User: How does a small protein grip a surface where oily and aromatic side chains lie among charged ones? The target is a Rieske domain-containing protein from Bacteroidota, and the binder is a 79-residue minibinder.

Target: MNKNSHLILFIILLNLCCNKDEFNFPDTNVNFFIYPNNPSSEGLHFPGGTLNIEGGVNGIIIFHDYLDNYIAYDRACTNNPLLSCEQVNLDTESVNILKCNCCPSNYLIFDGSVVNGPAQNSLKRYNTSFDGIVLRIFN

Starting binder: MKKIDLKKLKIPDDLSEEDKKALEFAKKNADKYLIYQKGDRYLLVFKDDPEKYEVINGNIYPPKMYFEDGKFKKVAEAQ

Co-folded model of the target and the binder:
Amino acid sequence: MNKNSHLILFIILLNLCCNKDEFNFPDTNVNFFIYPNNPSSEGLHFPGGTLNIEGGVNGIIIFHDYLDNYIAYDRACTNNPLLSCEQVNLDTESVNILKCNCCPSNYLIFDGSVVNGPAQNSLKRYNTSFDGIVLRIFN
Amino acid sequence: MKKIDLKKLKIPDDLSEEDKKALEFAKKNADKYLIYQKGDRYLLVFKDDPEKYEVINGNIYPPKMYFEDGKFKKVAEAQ
């Protein structure tokens, strides 16, 4: 009788520990329409370019990737996404790297994955849809 | 584009011989590369230096780098 009670309690405790460490990115509503070929979107005219816009938790960076798609990330560094200084920008020294302003975290622009910590989670990526004229960024 | 598993990639038979060789070399050295796909095109990236990349099966945009004989080489006048 006591063996089964200790086993059940152990299993329950293991499940509770797993739930404690789940990363949760802050919720925000994102629904933006961008014209990538307009002069105001010059950074998006060719593959490899970026455009920063307001929105999301700490701004949005749009990347025109080398396979002619648009990728949108929240600029909130996932190390501590609620701090305003925890914001990624293109690294001036390393091509195709996004660097946080206030911690050593770096991310790969191609998929938002962490290259260097302390961040442990990829950048928040938004959905994109492009009809040849209008780019929609949404969640 | 979407990241794919380079070790599990089945290289399409209809690619150019140059593109097949690049992907075959990358598969044999999969721990050094990342690969992304959109449709029938691929982006091959050197993991430790992401400025070294090549677009496979695509010439819509001039690449700044291309992959040959295990090396990324700069394309002259790609603007």
């Amino acid at each position: 009788m006591n063996k089964n009670s200790h086993l059940i309690l152990f299993i329950i405790l293991l499940n509770l520990c797993c739930n404690k460490d789940e990363f949760n990115f802050p919720d925000t509503n994102v629904n933006f329409f961008i014209y990538p070929n307009n002069p105001s979107s010059e950074g998006l005219h060719f593959p490899g370019g970026t455009l920063n816009i307001e929105g999301g938790v700490n701004g949005i960076i749009i990347f025109h990737d080398y396979l002619d798609n648009y990728i949108a990330y929240d600029r909130a560094c996932t190390n501590n996404p609620l701090l305003s200084c925890e914001q990624v920008n293109l690294d001036t020294e390393s091509v195709n790297i996004l660097k946080c302003n206030c911690c050593p975290s770096n991310y790969l622009i191609f998929d938002g994955s962490v290259v260097n910590g302390p961040a442990q989670n990829s950048l928040k990526r938004y959905n994109t849809s492009f009809d040849g004229i209008v780019l929609r960024i949404f969640n | 584009m979407k990241k794919i598993d380079l070790k599990k990639l089945k290289i399409p038979d209809d690619l150019s011989e140059e593109d097949k060789k690049a992907l075959e070399f990358a598969k044999k050295n999969a721990d050094k590369y990342l690969i992304y796909q959109k449709g029938d095109r691929y982006l091959l990236v050197f993991k430790d230096d992401p400025e070294k990349y090549e677009v496979i099966n695509g010439n819509i945009y001039p690449p700044k780098m291309y992959f040959e004989d295990g090396k990324f080489k700069k394309v002259a006048e790609a603007q």

Advisor: It must cover the oily groups while leaving buried polar groups a partner. Every structure and outcome here is computed, with no experiment behind it.

User: Binder Leu43, on strand 2, rests against target Tyr66, Leu67 and Phe110. By your best estimate, does p.Leu43Phe strengthen, weaken or preserve binding?

Advisor: It weakens it greatly, by this estimate. No reliable bound arrangement emerges, perhaps because the ring is too bulky for this spot.

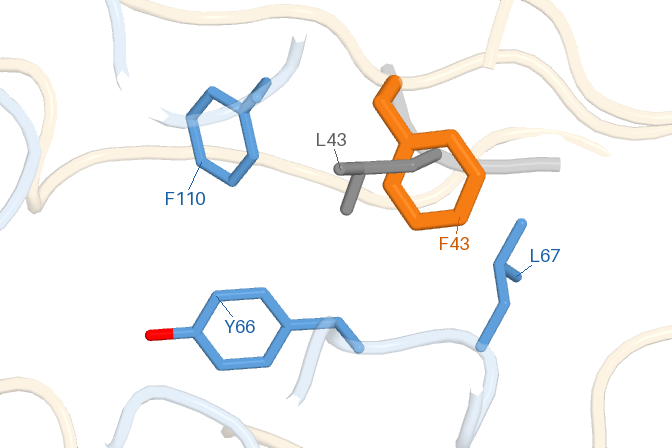
The p.Leu43Phe mutation beside target Tyr66, Leu67 and Phe110, with the old side chain gray, the new orange and target residues blue. Each close-up shows one of several predicted models, with close polar atoms joined by dashes; the text goes by what most predictions agree on, which may be fewer bonds.

User: Binder loop residue Lys3 forms a salt bridge with target Asp111. Which way does predicted binding move with p.Lys3His?

Advisor: Downward, and the binder's placement becomes uncertain. Histidine, shorter and mostly uncharged, probably cannot sustain the bridge.

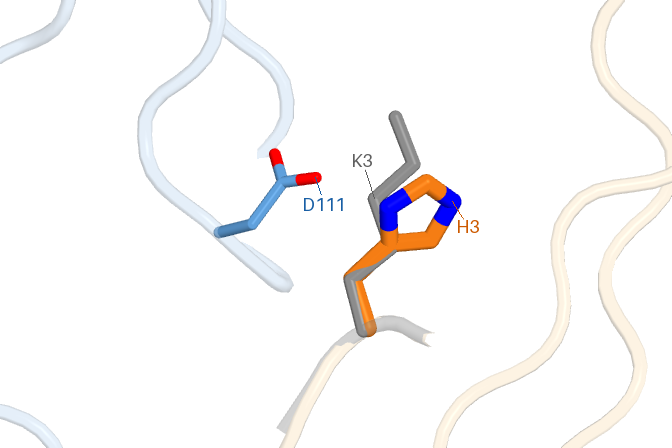
The p.Lys3His mutation with target Asp111.

User: Binder loop residue Tyr61 leans on target Pro47. Does p.Tyr61Phe retain less predicted affinity than the parent sequence?

Advisor: No, about the same. The ring now meets target Phe46, and the hydroxyl seems dispensable. Tyr61 stays.

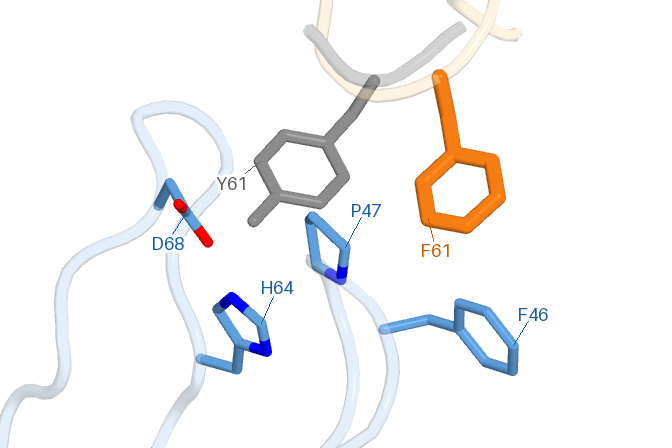
The p.Tyr61Phe mutation near target Phe46, Pro47, His64 and Asp68.

User: Binder Gln37, on strand 1, only grazes target Leu67. Does p.Gln37Val compromise predicted binding?

Advisor: Yes, it does. The model finds no convincing complex, which so faint a contact doesn't explain.

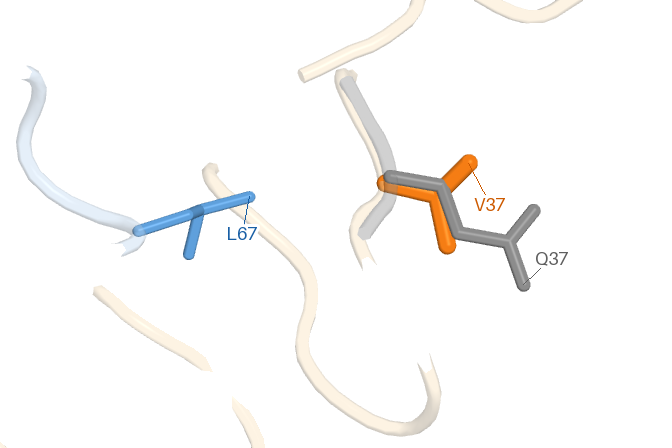
The p.Gln37Val mutation with target Leu67.

User: Binder Arg41, on strand 2, lies against target Leu67 and hydrogen-bonds to its backbone. How does predicted affinity change with p.Arg41Met?

Advisor: It holds steady. Methionine loses the hydrogen bond but still covers Leu67, suggesting that covering it matters more. Arg41 stays.

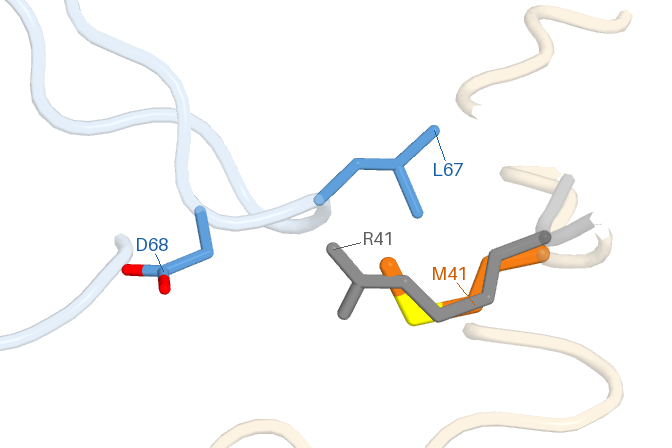
The p.Arg41Met mutation near target Leu67 and Asp68.

User: Binder loop residue Glu51 touches target Val95. What is your estimate for p.Glu51Ser?

Advisor: Stronger predicted binding, so this mutant becomes the parent sequence. Serine still touches Val95; shedding a charge beside an oily residue, on an acidic target, may be what helps.

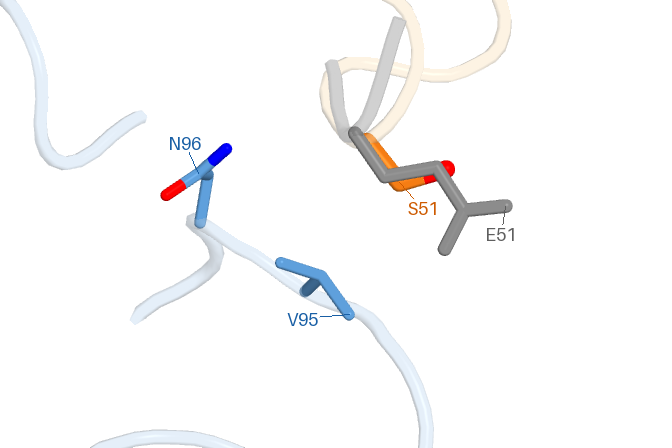
The p.Glu51Ser mutation near target Val95 and Asn96.

User: Binder Met1, at the N-terminus, contacts target Asp65, Leu67 and Phe110, and its backbone hydrogen-bonds to Asp65. Where does p.Met1Gln take predicted binding?

Advisor: Nowhere; it stays about flat. Glutamine meets target Leu67 and Asn69 and hydrogen-bonds to the Phe110 backbone, apparently an even trade. Met1 stays.

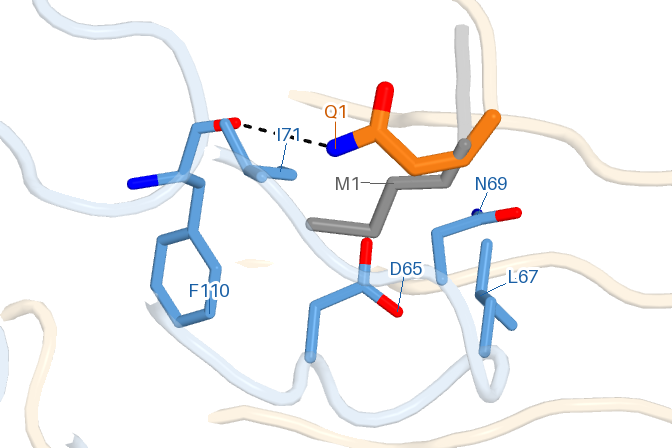
The p.Met1Gln mutation among target Asp65, Leu67, Asn69, Ile71 and Phe110.

User: Does p.Met1Lys, replacing that same methionine, retain less predicted affinity?

Advisor: Yes, less. Lysine touches target Asp65 and Leu67, forms a salt bridge with Asp65 and hydrogen-bonds to the Phe110 backbone, while binder Lys38 gains a hydrogen bond to target Asn69. Since neutral glutamine is tolerated, partly burying a charge may cost more than these bonds repay.

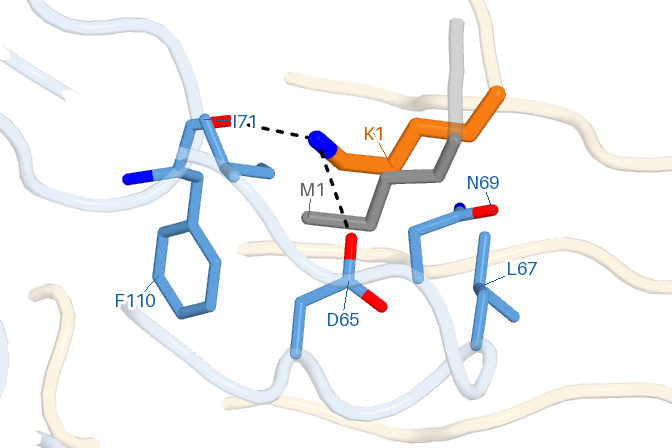
The p.Met1Lys mutation among target Asp65, Leu67, Asn69, Ile71 and Phe110.

User: Back at binder Leu43, against target Tyr66, Leu67 and Phe110, does p.Leu43Gln compromise predicted binding?

Advisor: Yes, severely, leaving no dependable fit. Glutamine is near leucine's size, but its polar amide probably suits this oily cluster poorly.

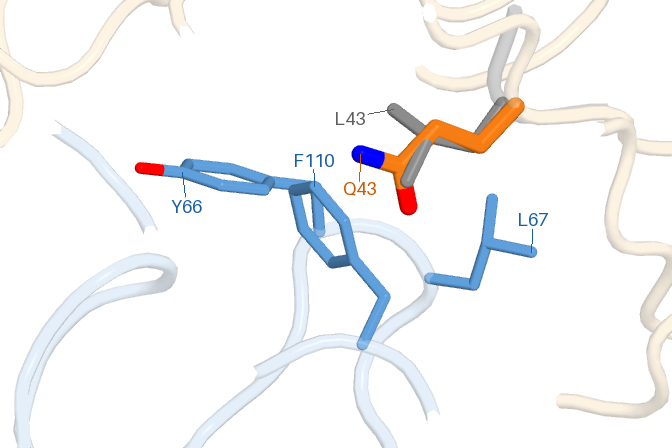
The p.Leu43Gln mutation beside target Tyr66, Leu67 and Phe110.

User: Binder Glu54, on strand 3, has no lasting contact with the target. Describe the predicted effect of p.Glu54Tyr.

Advisor: Predicted affinity rises, and Tyr54 joins Ser51 in the parent sequence. It makes no lasting contact either. Binder Met1 gains target Ile71, while binder Lys3 loses its salt bridge and Lys38 its hydrogen bonds to the target backbone. These shifts don't explain the gain; a steadier strand or reduced negative charge might.

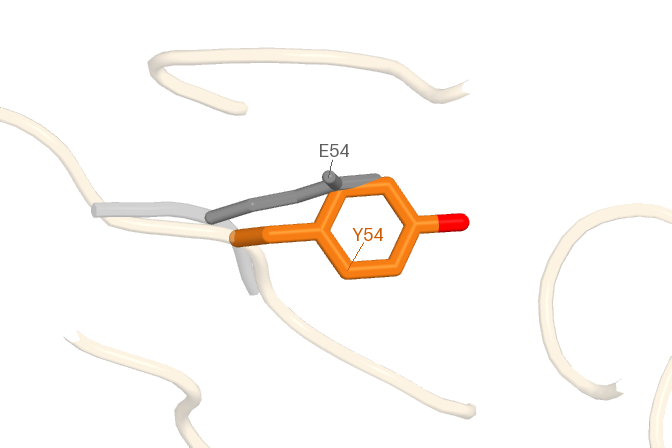
The p.Glu54Tyr mutation, with no target residue close enough to draw.

User: Binder Tyr61 now just brushes target Pro47. Would you expect p.Tyr61Asp to strengthen, weaken or preserve binding?

Advisor: Preserve it, by this estimate. Aspartate makes no steady contact, though binder Lys38 regains its hydrogen bond to the target Asp68 backbone. The position seems peripheral, and Tyr61 stays.

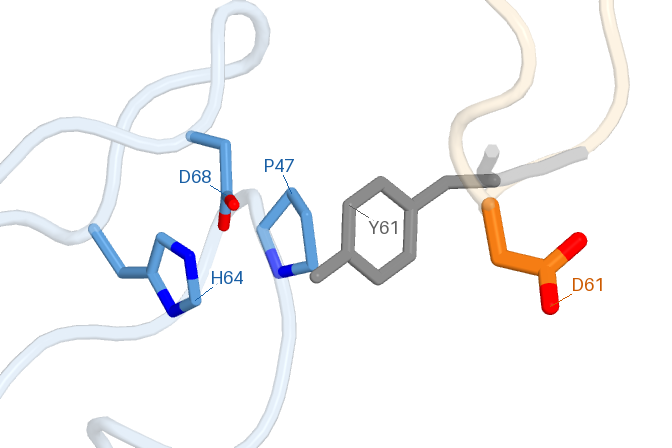
The p.Tyr61Asp mutation near target Pro47, His64 and Asp68.

User: Binder Tyr36, on strand 1, lies against target Phe110 and Asp111 and hydrogen-bonds to Asp111. Which direction does predicted binding move with p.Tyr36Asn?

Advisor: Sharply downward, with no trustworthy placement. Asparagine is probably too short to both cover Phe110 and reach Asp111.

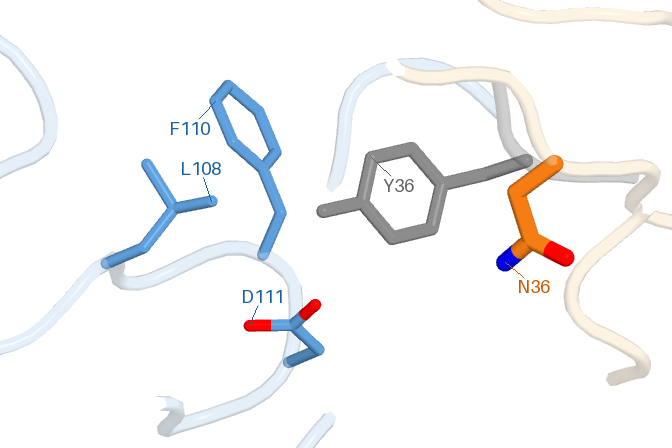
The p.Tyr36Asn mutant laid onto the parent's pose, near target Leu108, Phe110 and Asp111.

User: Does p.Leu43Tyr, where the binder's leucine meets target Tyr66, Leu67 and Phe110, retain less predicted affinity?

Advisor: Yes, far less, and the complex is again uncertain. With phenylalanine and glutamine also disfavored, the site appears to need both a compact shape and an oily surface.

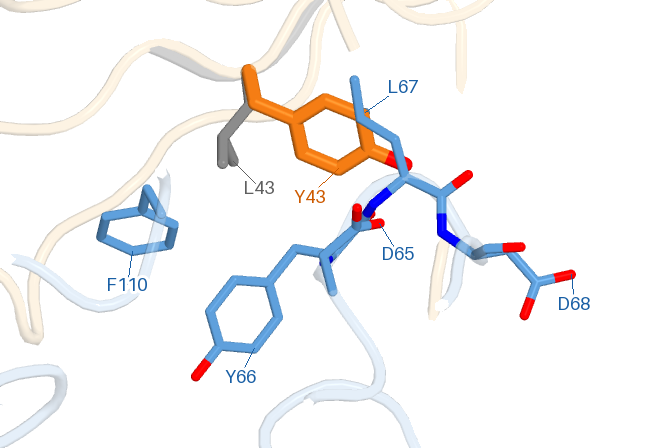
The p.Leu43Tyr mutant laid onto the parent's pose, near target Asp65, Tyr66, Leu67, Asp68 and Phe110.

User: Binder Tyr36 spans target Phe110 and Asp111. Does p.Tyr36Ile compromise predicted binding?

Advisor: Yes, heavily. Isoleucine keeps Phe110 but loses Asp111, and binder Met1 slips from target Asp65, Leu67 and Phe110 to Asn69. Binder Lys3 regains its salt bridge and Lys38 a hydrogen bond to the target Leu67 backbone, without compensating. Tyrosine's ring and hydroxyl together likely provide what neither replacement can.

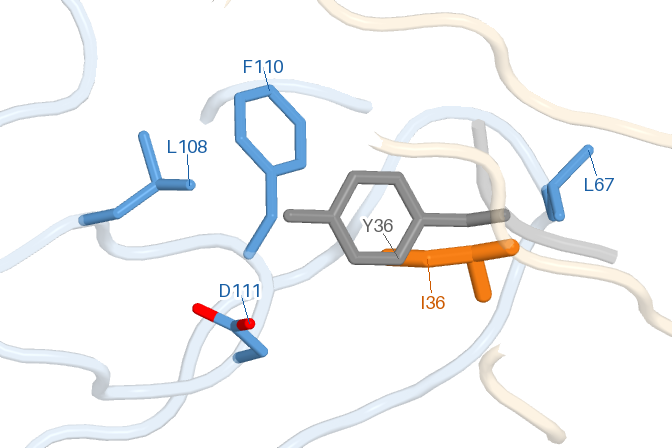
The p.Tyr36Ile mutation near target Leu67, Leu108, Phe110 and Asp111.

User: How does predicted affinity respond to p.Tyr61Ile, where the binder's tyrosine skims target Pro47?

Advisor: It holds steady. Isoleucine finds no lasting contact, and tolerance of aromatic, acidic and aliphatic residues suggests the position contributes little. Tyr61 stays.

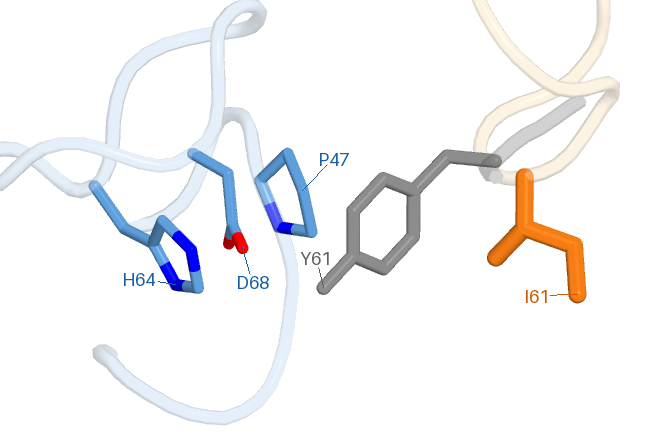
The p.Tyr61Ile mutation near target Pro47, His64 and Asp68.

User: Binder Tyr53, on strand 3, rests on target Tyr66. What is your estimate for p.Tyr53Ile?

Advisor: Much stronger binding, by this estimate, making this the parent sequence. Isoleucine touches both Tyr66 and target Phe110, while binder Lys3 and Arg41 form salt bridges with target Asp111 and Asp68, respectively. A compact, branched side chain probably nestles better between the rings, letting the binder settle.

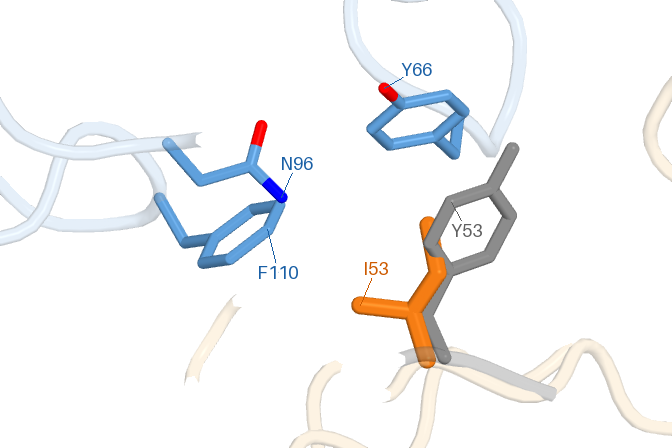
The p.Tyr53Ile mutation near target Tyr66, Asn96 and Phe110.

User: Binder loop residue Pro63 makes no steady target contact. Which way does predicted binding go with p.Pro63Ser?

Advisor: Downward. Serine makes none either. Binder Lys38 gains a hydrogen bond to the target Asp68 backbone, but binder Ile53 loses target Phe110, binder Ile60 loses target Tyr66, and the Lys3 bridge breaks. Proline's rigidity may hold the neighboring residues in place.

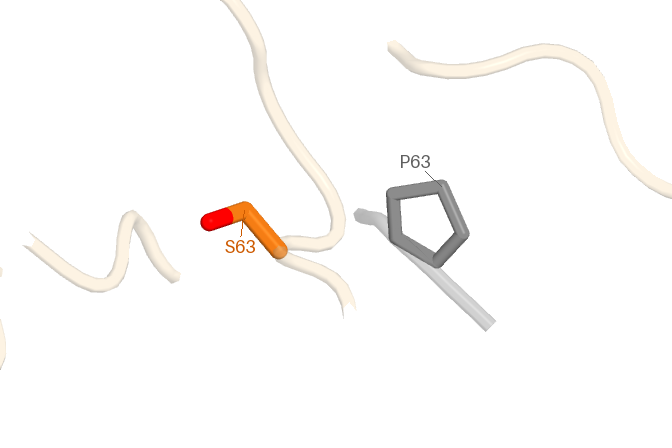
The p.Pro63Ser mutation, with no target residue close enough to draw.

User: Which design comes out best, and what does this target want?

Advisor: The best carries p.Glu51Ser, p.Glu54Tyr and p.Tyr53Ile, with a confidently modelled interface and far better predicted binding than the start.

Final binder: MKKIDLKKLKIPDDLSEEDKKALEFAKKNADKYLIYQKGDRYLLVFKDDPSKIYVINGNIYPPKMYFEDGKFKKVAEAQ

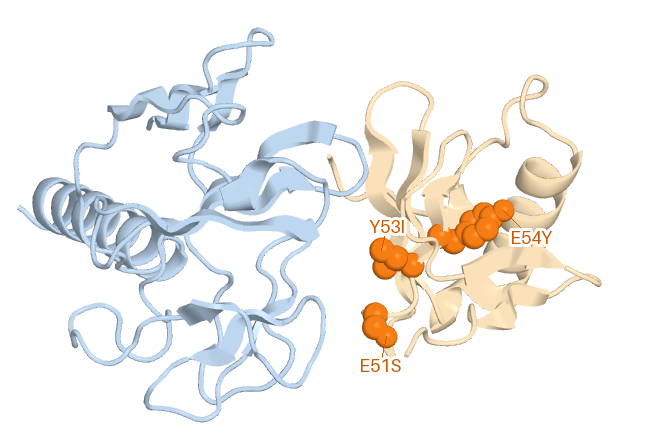
The whole final complex, with the target pale blue, the binder pale orange and side chains that differ from the start as orange spheres.

The predictions favor covering target Tyr66, Leu67 and Phe110 with compact, oily side chains: binder Leu43 and Ile53, supported by Val45, Val55 and Ile60. They also favor binder Tyr36, whose ring covers target Phe110 while it hydrogen-bonds to Asp111.

Around that core, they prefer lysine at binder position 3 facing target Asp111, a neutral residue at 1, serine over glutamate at 51 and tyrosine over glutamate at 54. Binder Gln37 and Pro63 are worth keeping despite little direct contact, whereas 41 accepts methionine and 61 varies widely. They disfavor rings or a polar amide at 43, smaller replacements at 36, and lysine at 1, even when it makes a salt bridge.